Q: A glutamate on one strand of the target is hydrogen-bonded by both the side chain and the backbone of a binder serine. The target is translation initiation factor IF-1 from Actinomycetota, and the binder is a nanobody, numbered sequentially along its chain.

Target: MSEKEQKIEVDGEVVESYKSGMYRIVLDNGHEALGYTAGKMRRYRIKILIGDRIKLELSPYDLTRGRIVYRYRESDGNVAQPPV

Starting nanobody: QVQLVESGGALVQPGGSLRLSCAASGFILRKGVTRWYRQAPGKEREWVAGMFSRSGLTSYEDSVKGRFTISRDDARNTVYLQMNSLKPEDTAVYYCNVVSRNDYWGQGTQVTVSS

Folding the sequences together gives this model.
């Protein structure tokens, strides 16, 4: 889609937290990516911990990097992966 | 020190079944993401199946969906790969992998599907 970039959202699990503020994430599709927090997550100071399930918005320019846009909680009923 | 030991690889006929095991020591598998990979000669290692830590959610590469099942026995600290309806293209060395702070790999177990 050269005229319009598509955002790709995938779910995954945080397996490592780096001092740089990046997170290593194993995605539900078997790939790995680096994630960072921004926007509302940074503004509301949402903490990301090892073992957390998250939703990642992948960069259309680098599918190995993405923005963490949601942190799933056990109370949400989304501990098991929802469809991507 | 973390050690992963795969077992259960064998020669089987097409359409057959095989169960692989990966016993872990020095790491509790439930605390990391556990994966199976495979590598055929001359090919890159490819992801086959994964099981996420506490949720136990599973995921599979498209070509094995419906035929392979990953499972974990937390009491024995062992992950399994049940392989059904085996095909010649499933021939490979199968590797157990666990990802947490570090990556750990087993030495592999050979699966050969041939008449």
């Amino acid at each position: 889609m050269s005229e319009k970039e598509q955002k790709i959202e995938v779910d995954g699990e945080v397996v490592e937290s780096y001092k740089s503020g990046m997170y290593r994430i194993v995605l539900d599709n078997g790939h790995e990516a680096l994630g960072y927090t921004a926007g509302k997550m940074r503004r509301y100071r949402i903490k990301i911990l090892i073992g957390d399930r998250i939703k990642l918005e992948l960069s259309p320019y680098d599918l190995t990097r993405g923005r963490i846009v949601y942190r799933y909680r056990e109370s949400d009923g989304n501990v098991a992966q929802p469809p991507v | 020190q973390v050690q992963l030991v795969e077992s259960g690889g064998a020669l089987v006929q097409p359409g057959g079944s095989l169960r692989l095991s990966c016993a872990a020591s020095g790491f509790i598998l439930r605390k990391g993401v556990t994966r199976w990979y495979r590598q055929a000669p001359g090919k890159e290692r490819e992801w086959v199946a994964g099981m996420f830590s506490r949720s136990g959610l599973t995921s599979y590469e498209d070509s094995v969906k419906g035929r392979f099942t990953i499972s974990r026995d937390d009491a024995r600290n062992t992950v399994y790969l049940q392989m059904n309806s085996l095909k010649p293209e499933d021939t490979a060395v199968y590797y157990c992998n666990v990802v947490s702070r570090n990556d750990y790999w087993g030495q592999g177990t050979q699966v050969t599907v041939s008449s």

What surrounds that glutamate?

A: Target E13 shares the strands with V15, V26 and I50, along with charged E16, R24, E32 and R53. D28 and E74 lie in loops. Nothing here is assayed: structures and binding effects are all model predictions. Each step makes replacements in the incumbent, the best design so far.

Q: What does V99→S in CDR3 do?

A: Computed binding goes down. The valine rests against target V15 and V26, and with serine no reliable pose emerges. A small polar group probably covers that hydrophobic patch poorly.

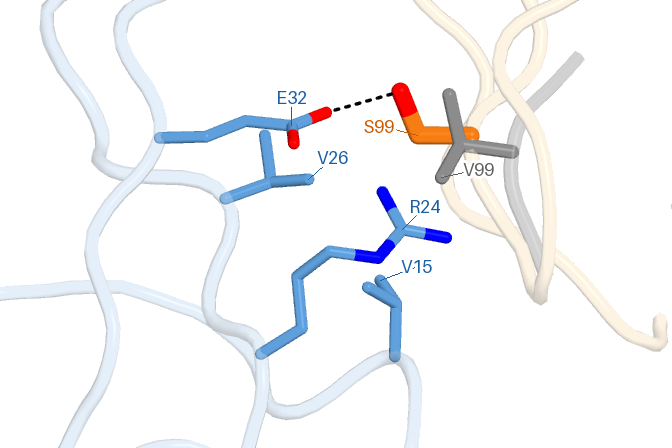
V99→S by target V15, R24, V26 and E32, with the old side chain gray, the new one orange and target residues blue. Here and below, any dashes link polar atoms that lie close in one sampled model; the text counts only contacts that most of the models share.

Q: And S59→D in CDR2?

A: A predicted loss. The serine hydrogen-bonds to the backbone of target D28, while the variant's placement is uncertain. Aspartate would bring negative charge beside another carboxylate.

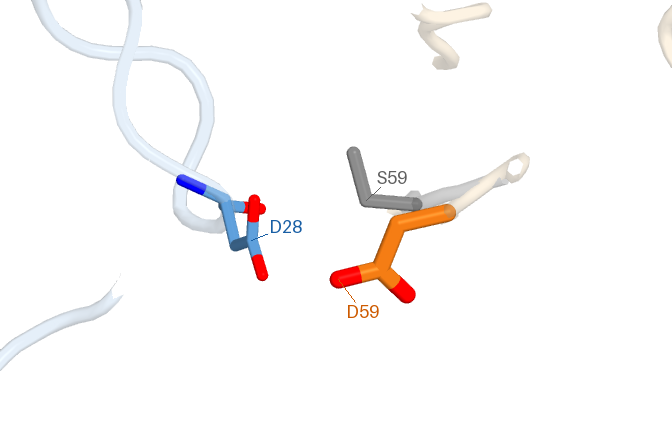
S59→D by target D28.

Q: What about F52→R/S53→N/S55→I/L57→H, all in CDR2?

A: The calculation strongly disfavors it. Binder F52 lies against target E13, V26 and D28, S53 bonds to E13, S55 meets V79, and L57 meets R53. No dependable pose remains, and no single replacement can be blamed.

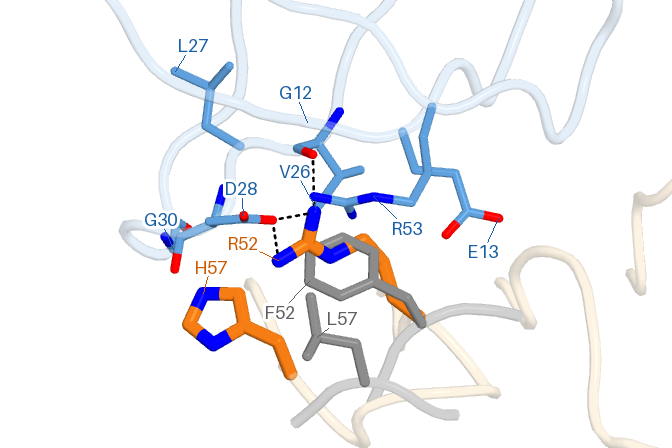
F52→R and L57→H near target E13, V26, D28 and R53.

Q: And F52→A alone?

A: A predicted gain, making this the incumbent. Alanine trades the ring's contacts for packing against target R53. Binder R54 gains a hydrogen bond to the target G51 backbone, and R35 and W47 reach target V26 and D28, though V33 leaves V15. Removing the ring may let the loop settle closer.

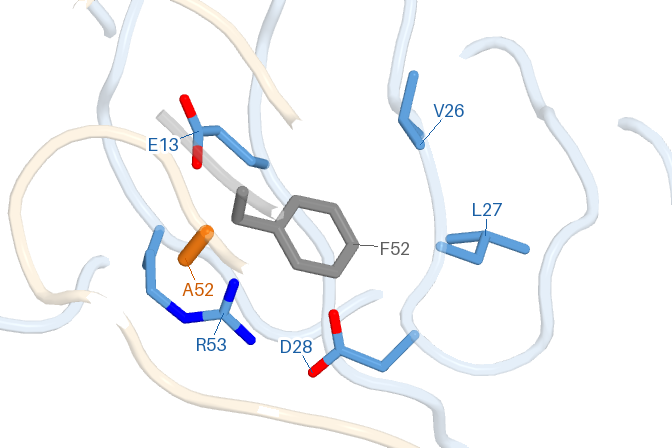
F52→A near target E13, V26, D28 and R53.

Q: How does S59→D fare on this background?

A: Computed binding drops sharply. The serine now packs against target D28 as well as bonding to its backbone, and aspartate again yields no trustworthy pose. Charge repulsion would fit both results.

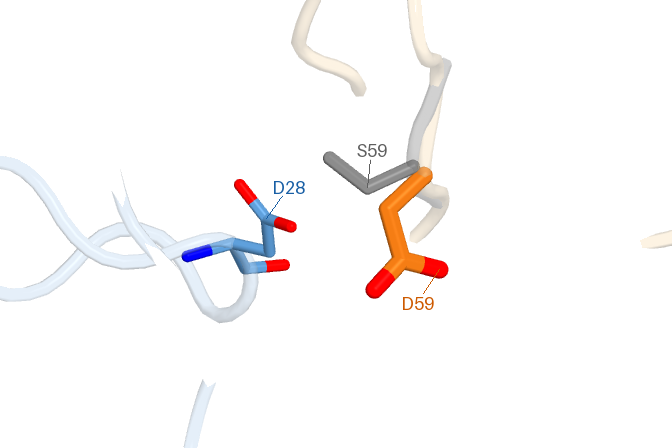
S59→D by target D28, overlaid on the earlier design's pose.

Q: What about A52→L?

A: A large predicted loss. Alanine sits against target R53, whereas the leucine variant cannot be placed with confidence. Size alone is not the explanation, since phenylalanine does give a pose; leucine's branched shape may fit badly.

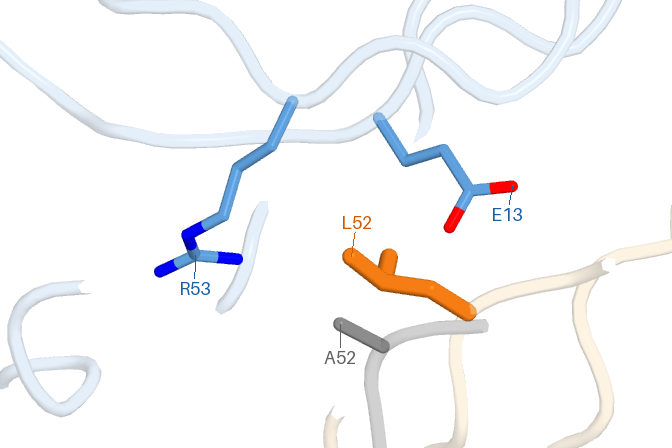
A52→L near target E13 and R53.

Q: And S55→H?

A: Computed binding is about level, so the incumbent stays. Serine only grazes target R53, while histidine packs against E74, and binder V99 picks up target V15. Added contacts need not bring a benefit.

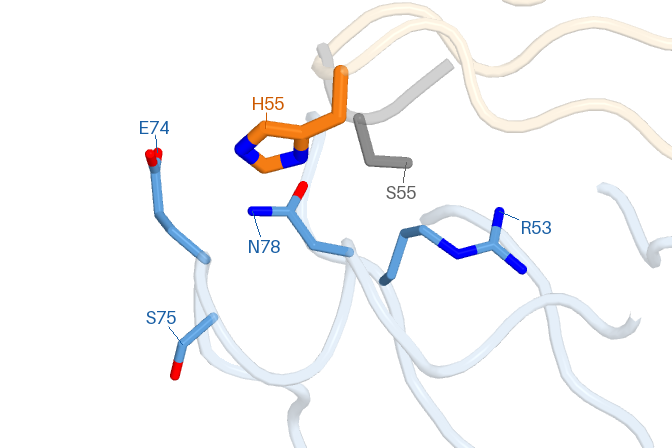
S55→H near target R53, E74, S75 and N78.

Q: What comes of R54→M/L57→F/S100→I/R101→K?

A: It is heavily disfavored by the calculation, with no credible pose. In the incumbent, L57 and S100 only brush the target, but R54 bonds to target G51 and salt-bridges E74, and R101 engages E16 and R24. Losing the arginines may matter, though neither is isolated.

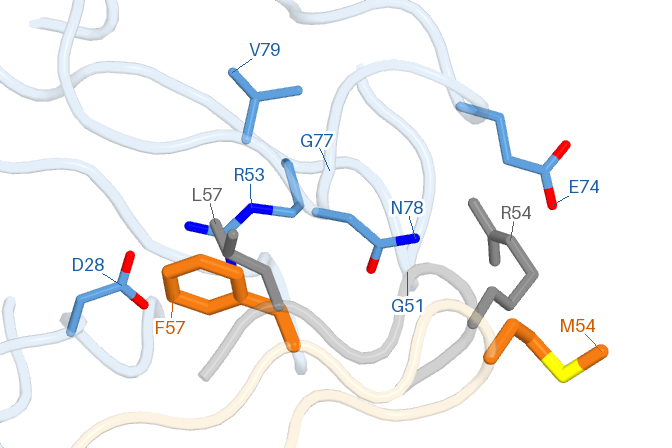
R54→M and L57→F near target D28, G51, R53 and E74.

Q: And V33→I/R35→Q/S55→K/S59→D, spanning CDR1 and CDR2?

A: Computed binding falls steeply. Binder V33 and R35 pack against target E13 and V26, and S55 skims R53; the variant has no settled pose. S59→D is harmful alone, so little can be learned about the others.

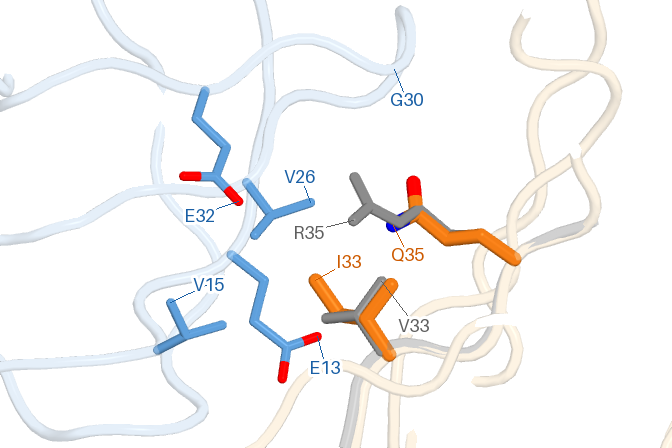
V33→I and R35→Q near target E13, V15, V26 and E32, overlaid on the earlier design's pose.

Q: What about S53→A/L57→S/S59→G/V99→A?

A: Another large predicted loss, with the pose unresolved. The set removes the hydroxyls facing target E13 and D28 and trims the valine covering V26. Any of these could contribute.

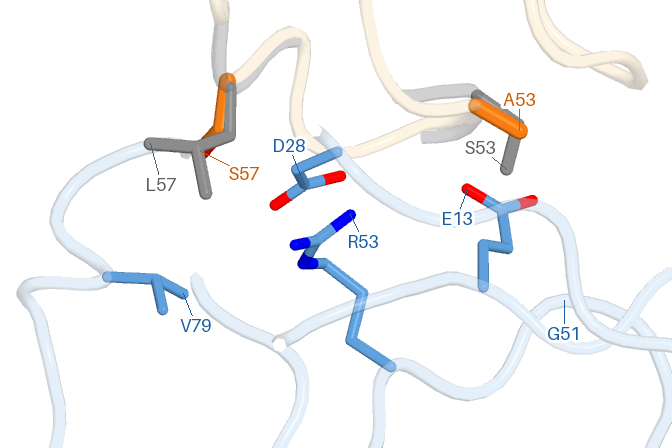
S53→A and L57→S near target E13, D28 and R53, overlaid on the earlier design's pose.

Q: And S100→Y in CDR3?

A: The calculation favors it, and it becomes the incumbent. Serine scarcely reaches target V15 and R24, but tyrosine packs against I50, plausibly shielding that hydrophobic side chain. Binder V33 and V99 also gain target V15, while R35, Y37 and W47 give up contacts and R35 nears the like-charged target R24.

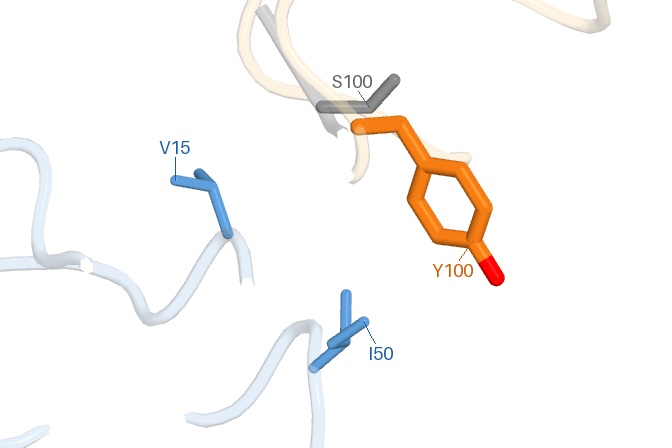
S100→Y by target V15 and I50.

Q: What does K31→R in CDR1 do?

A: Computed binding is essentially unchanged, and lysine stays. Neither side chain contacts the target consistently. Binder R54 loses its salt bridge to target E74 at no evident cost.

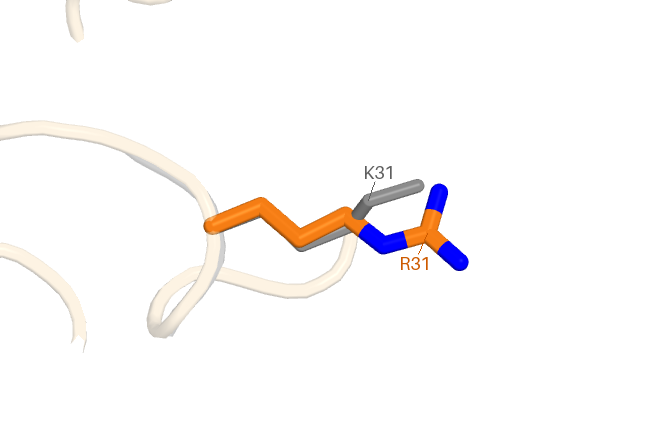
K31→R, with no target residue close enough to draw.

Q: And K31→R/G56→R/L57→H/T58→E?

A: Computed binding goes up, and all four enter the incumbent. Leucine at 57 touches target A80, whereas histidine hydrogen-bonds to D28 and packs against D28 and R53. Binder R101 also regains a backbone hydrogen bond to target R24. The other three make no lasting contact, so histidine, a polar ring among charges, is the likeliest contributor, but it is never tested alone.

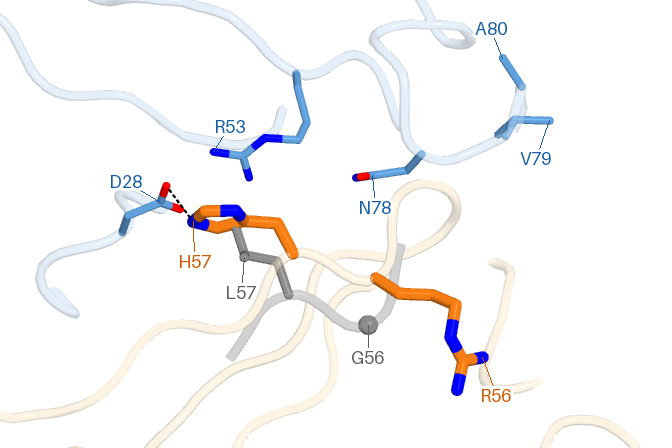
G56→R and L57→H near target D28, R53 and A80.

Q: What about Y100→I?

A: The predicted loss is large. Tyrosine's packing against target I50 disappears, and isoleucine finds no stable partner. Despite new packing elsewhere, binder R101 loses its backbone bond with target V15, and R54 its salt bridge with target D52. Reach and ring shape seem to matter more than hydrophobicity.

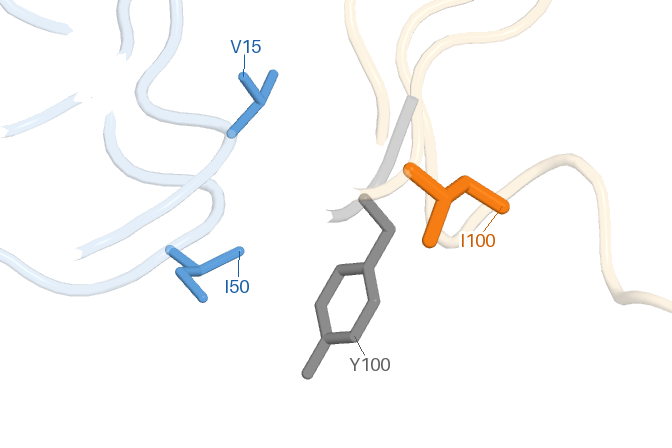
Y100→I by target V15 and I50.

Q: And R101→Y?

A: It is disfavored by the calculation. Tyrosine keeps the backbone bonds to target V15 and R24 and the packing against E16 and I50. Only the salt bridge with E16 goes, suggesting that this charge pairing matters.

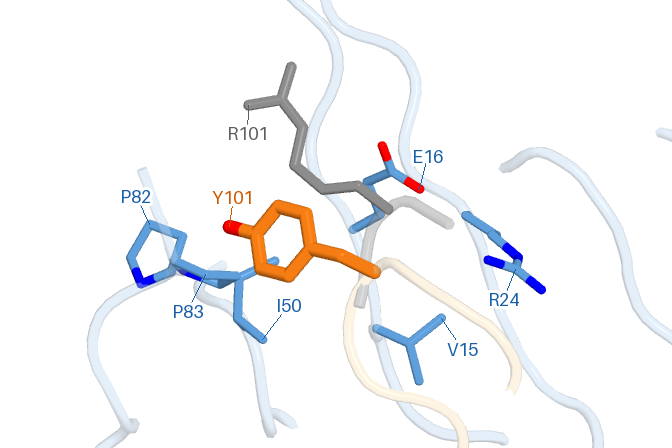
R101→Y near target V15, E16, R24 and I50.

Q: What happens with S53→G/Y100→F/R101→K/D103→T?

A: Computed binding goes far down. Phenylalanine still meets target I50, but glycine keeps only the backbone bond to E13, lysine forms no salt bridge with E16, and threonine reduces the R24 salt bridge to a hydrogen bond. These polar losses may add up, though their shares are unknown.

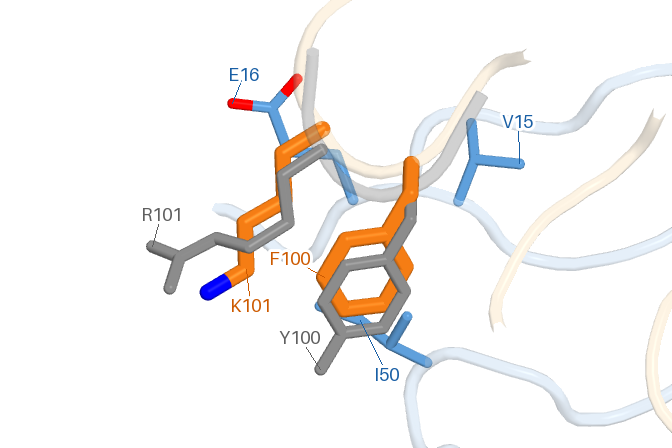
Y100→F and R101→K by target V15, E16 and I50.

Q: And R31→L/A52→F/H57→L/E58→T?

A: A predicted loss. Phenylalanine leaves target R53 for E13, V26, L27 and D28, while leucine gives up histidine's hydrogen bond to D28. Binder S59 also loses its packing on D28, and positions 31 and 58 remain out of contact. This undoes much of two earlier gains together.

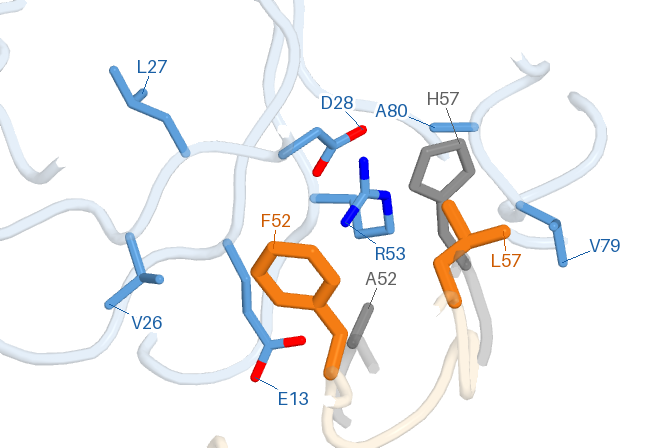
A52→F and H57→L near target E13, V26, D28 and R53.

Q: What about A52→V/S53→T/S55→K/S59→T?

A: The calculation disfavors it by a wide margin, and no convincing pose is found. Three small residues facing target R53, E13 and D28 become branched, and lysine lands near R53. Crowding or repulsion is possible, but the cause is unresolved.

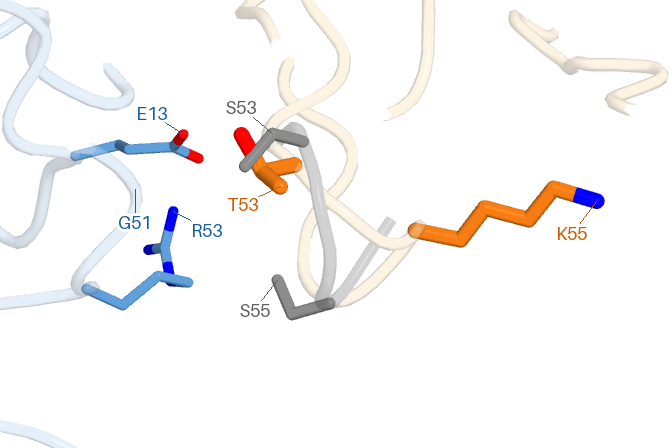
S53→T and S55→K near target E13, G51 and R53, overlaid on the earlier design's pose.

Q: And V33→L/S53→T/S55→G/Y100→H?

A: Computed binding goes down. Leucine adds target V26 to E13 and V15, threonine preserves the E13 bonds, and histidine still meets I50. Glycine drops a faint touch on target R53. Binder R56 gains target R73 and E74, while R54 loses its bridge to D52. These contacts do not clearly explain the decline.

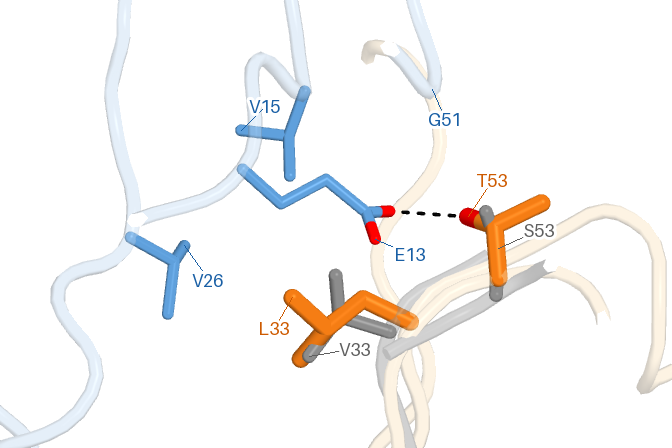
V33→L and S53→T near target E13, V15, V26 and G51.

Q: Which design is best overall?

A: The incumbent carrying K31→R/F52→A/G56→R/L57→H/T58→E/S100→Y. Its predicted binding is far better than the start's, with moderate confidence in the interface.

Final nanobody: QVQLVESGGALVQPGGSLRLSCAASGFILRRGVTRWYRQAPGKEREWVAGMASRSRHESYEDSVKGRFTISRDDARNTVYLQMNSLKPEDTAVYYCNVVYRNDYWGQGTQVTVSS

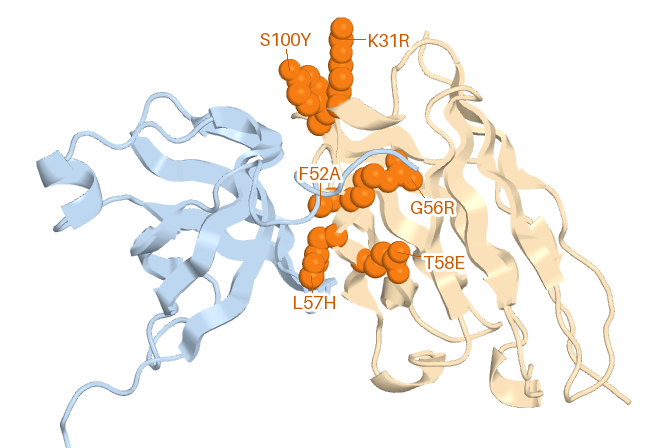
The final complex, with the target pale blue, the binder pale orange and side chains that differ from the start as orange spheres.

Q: What does this target want from a binder?

A: The predictions favor hydrophobic cover for target V15 and I50, supplied by binder V99 and Y100, with V33 alongside. They favor alanine at binder 52 against target R53, serine at 59 beside D28, and arginine at 101 paired with E16.

With less direct evidence, they favor a hydroxyl at binder 53 for target E13 and histidine at 57 for D28. The modelled interface also pairs binder R35 with target E32, R54 with D52 and E74, and D103 with R24, while framework W47 rests on N29 and G30.

They disfavor aspartate at binder 59, leucine or phenylalanine at 52, serine at 99, isoleucine at 100, and trading the charge at 101 for tyrosine.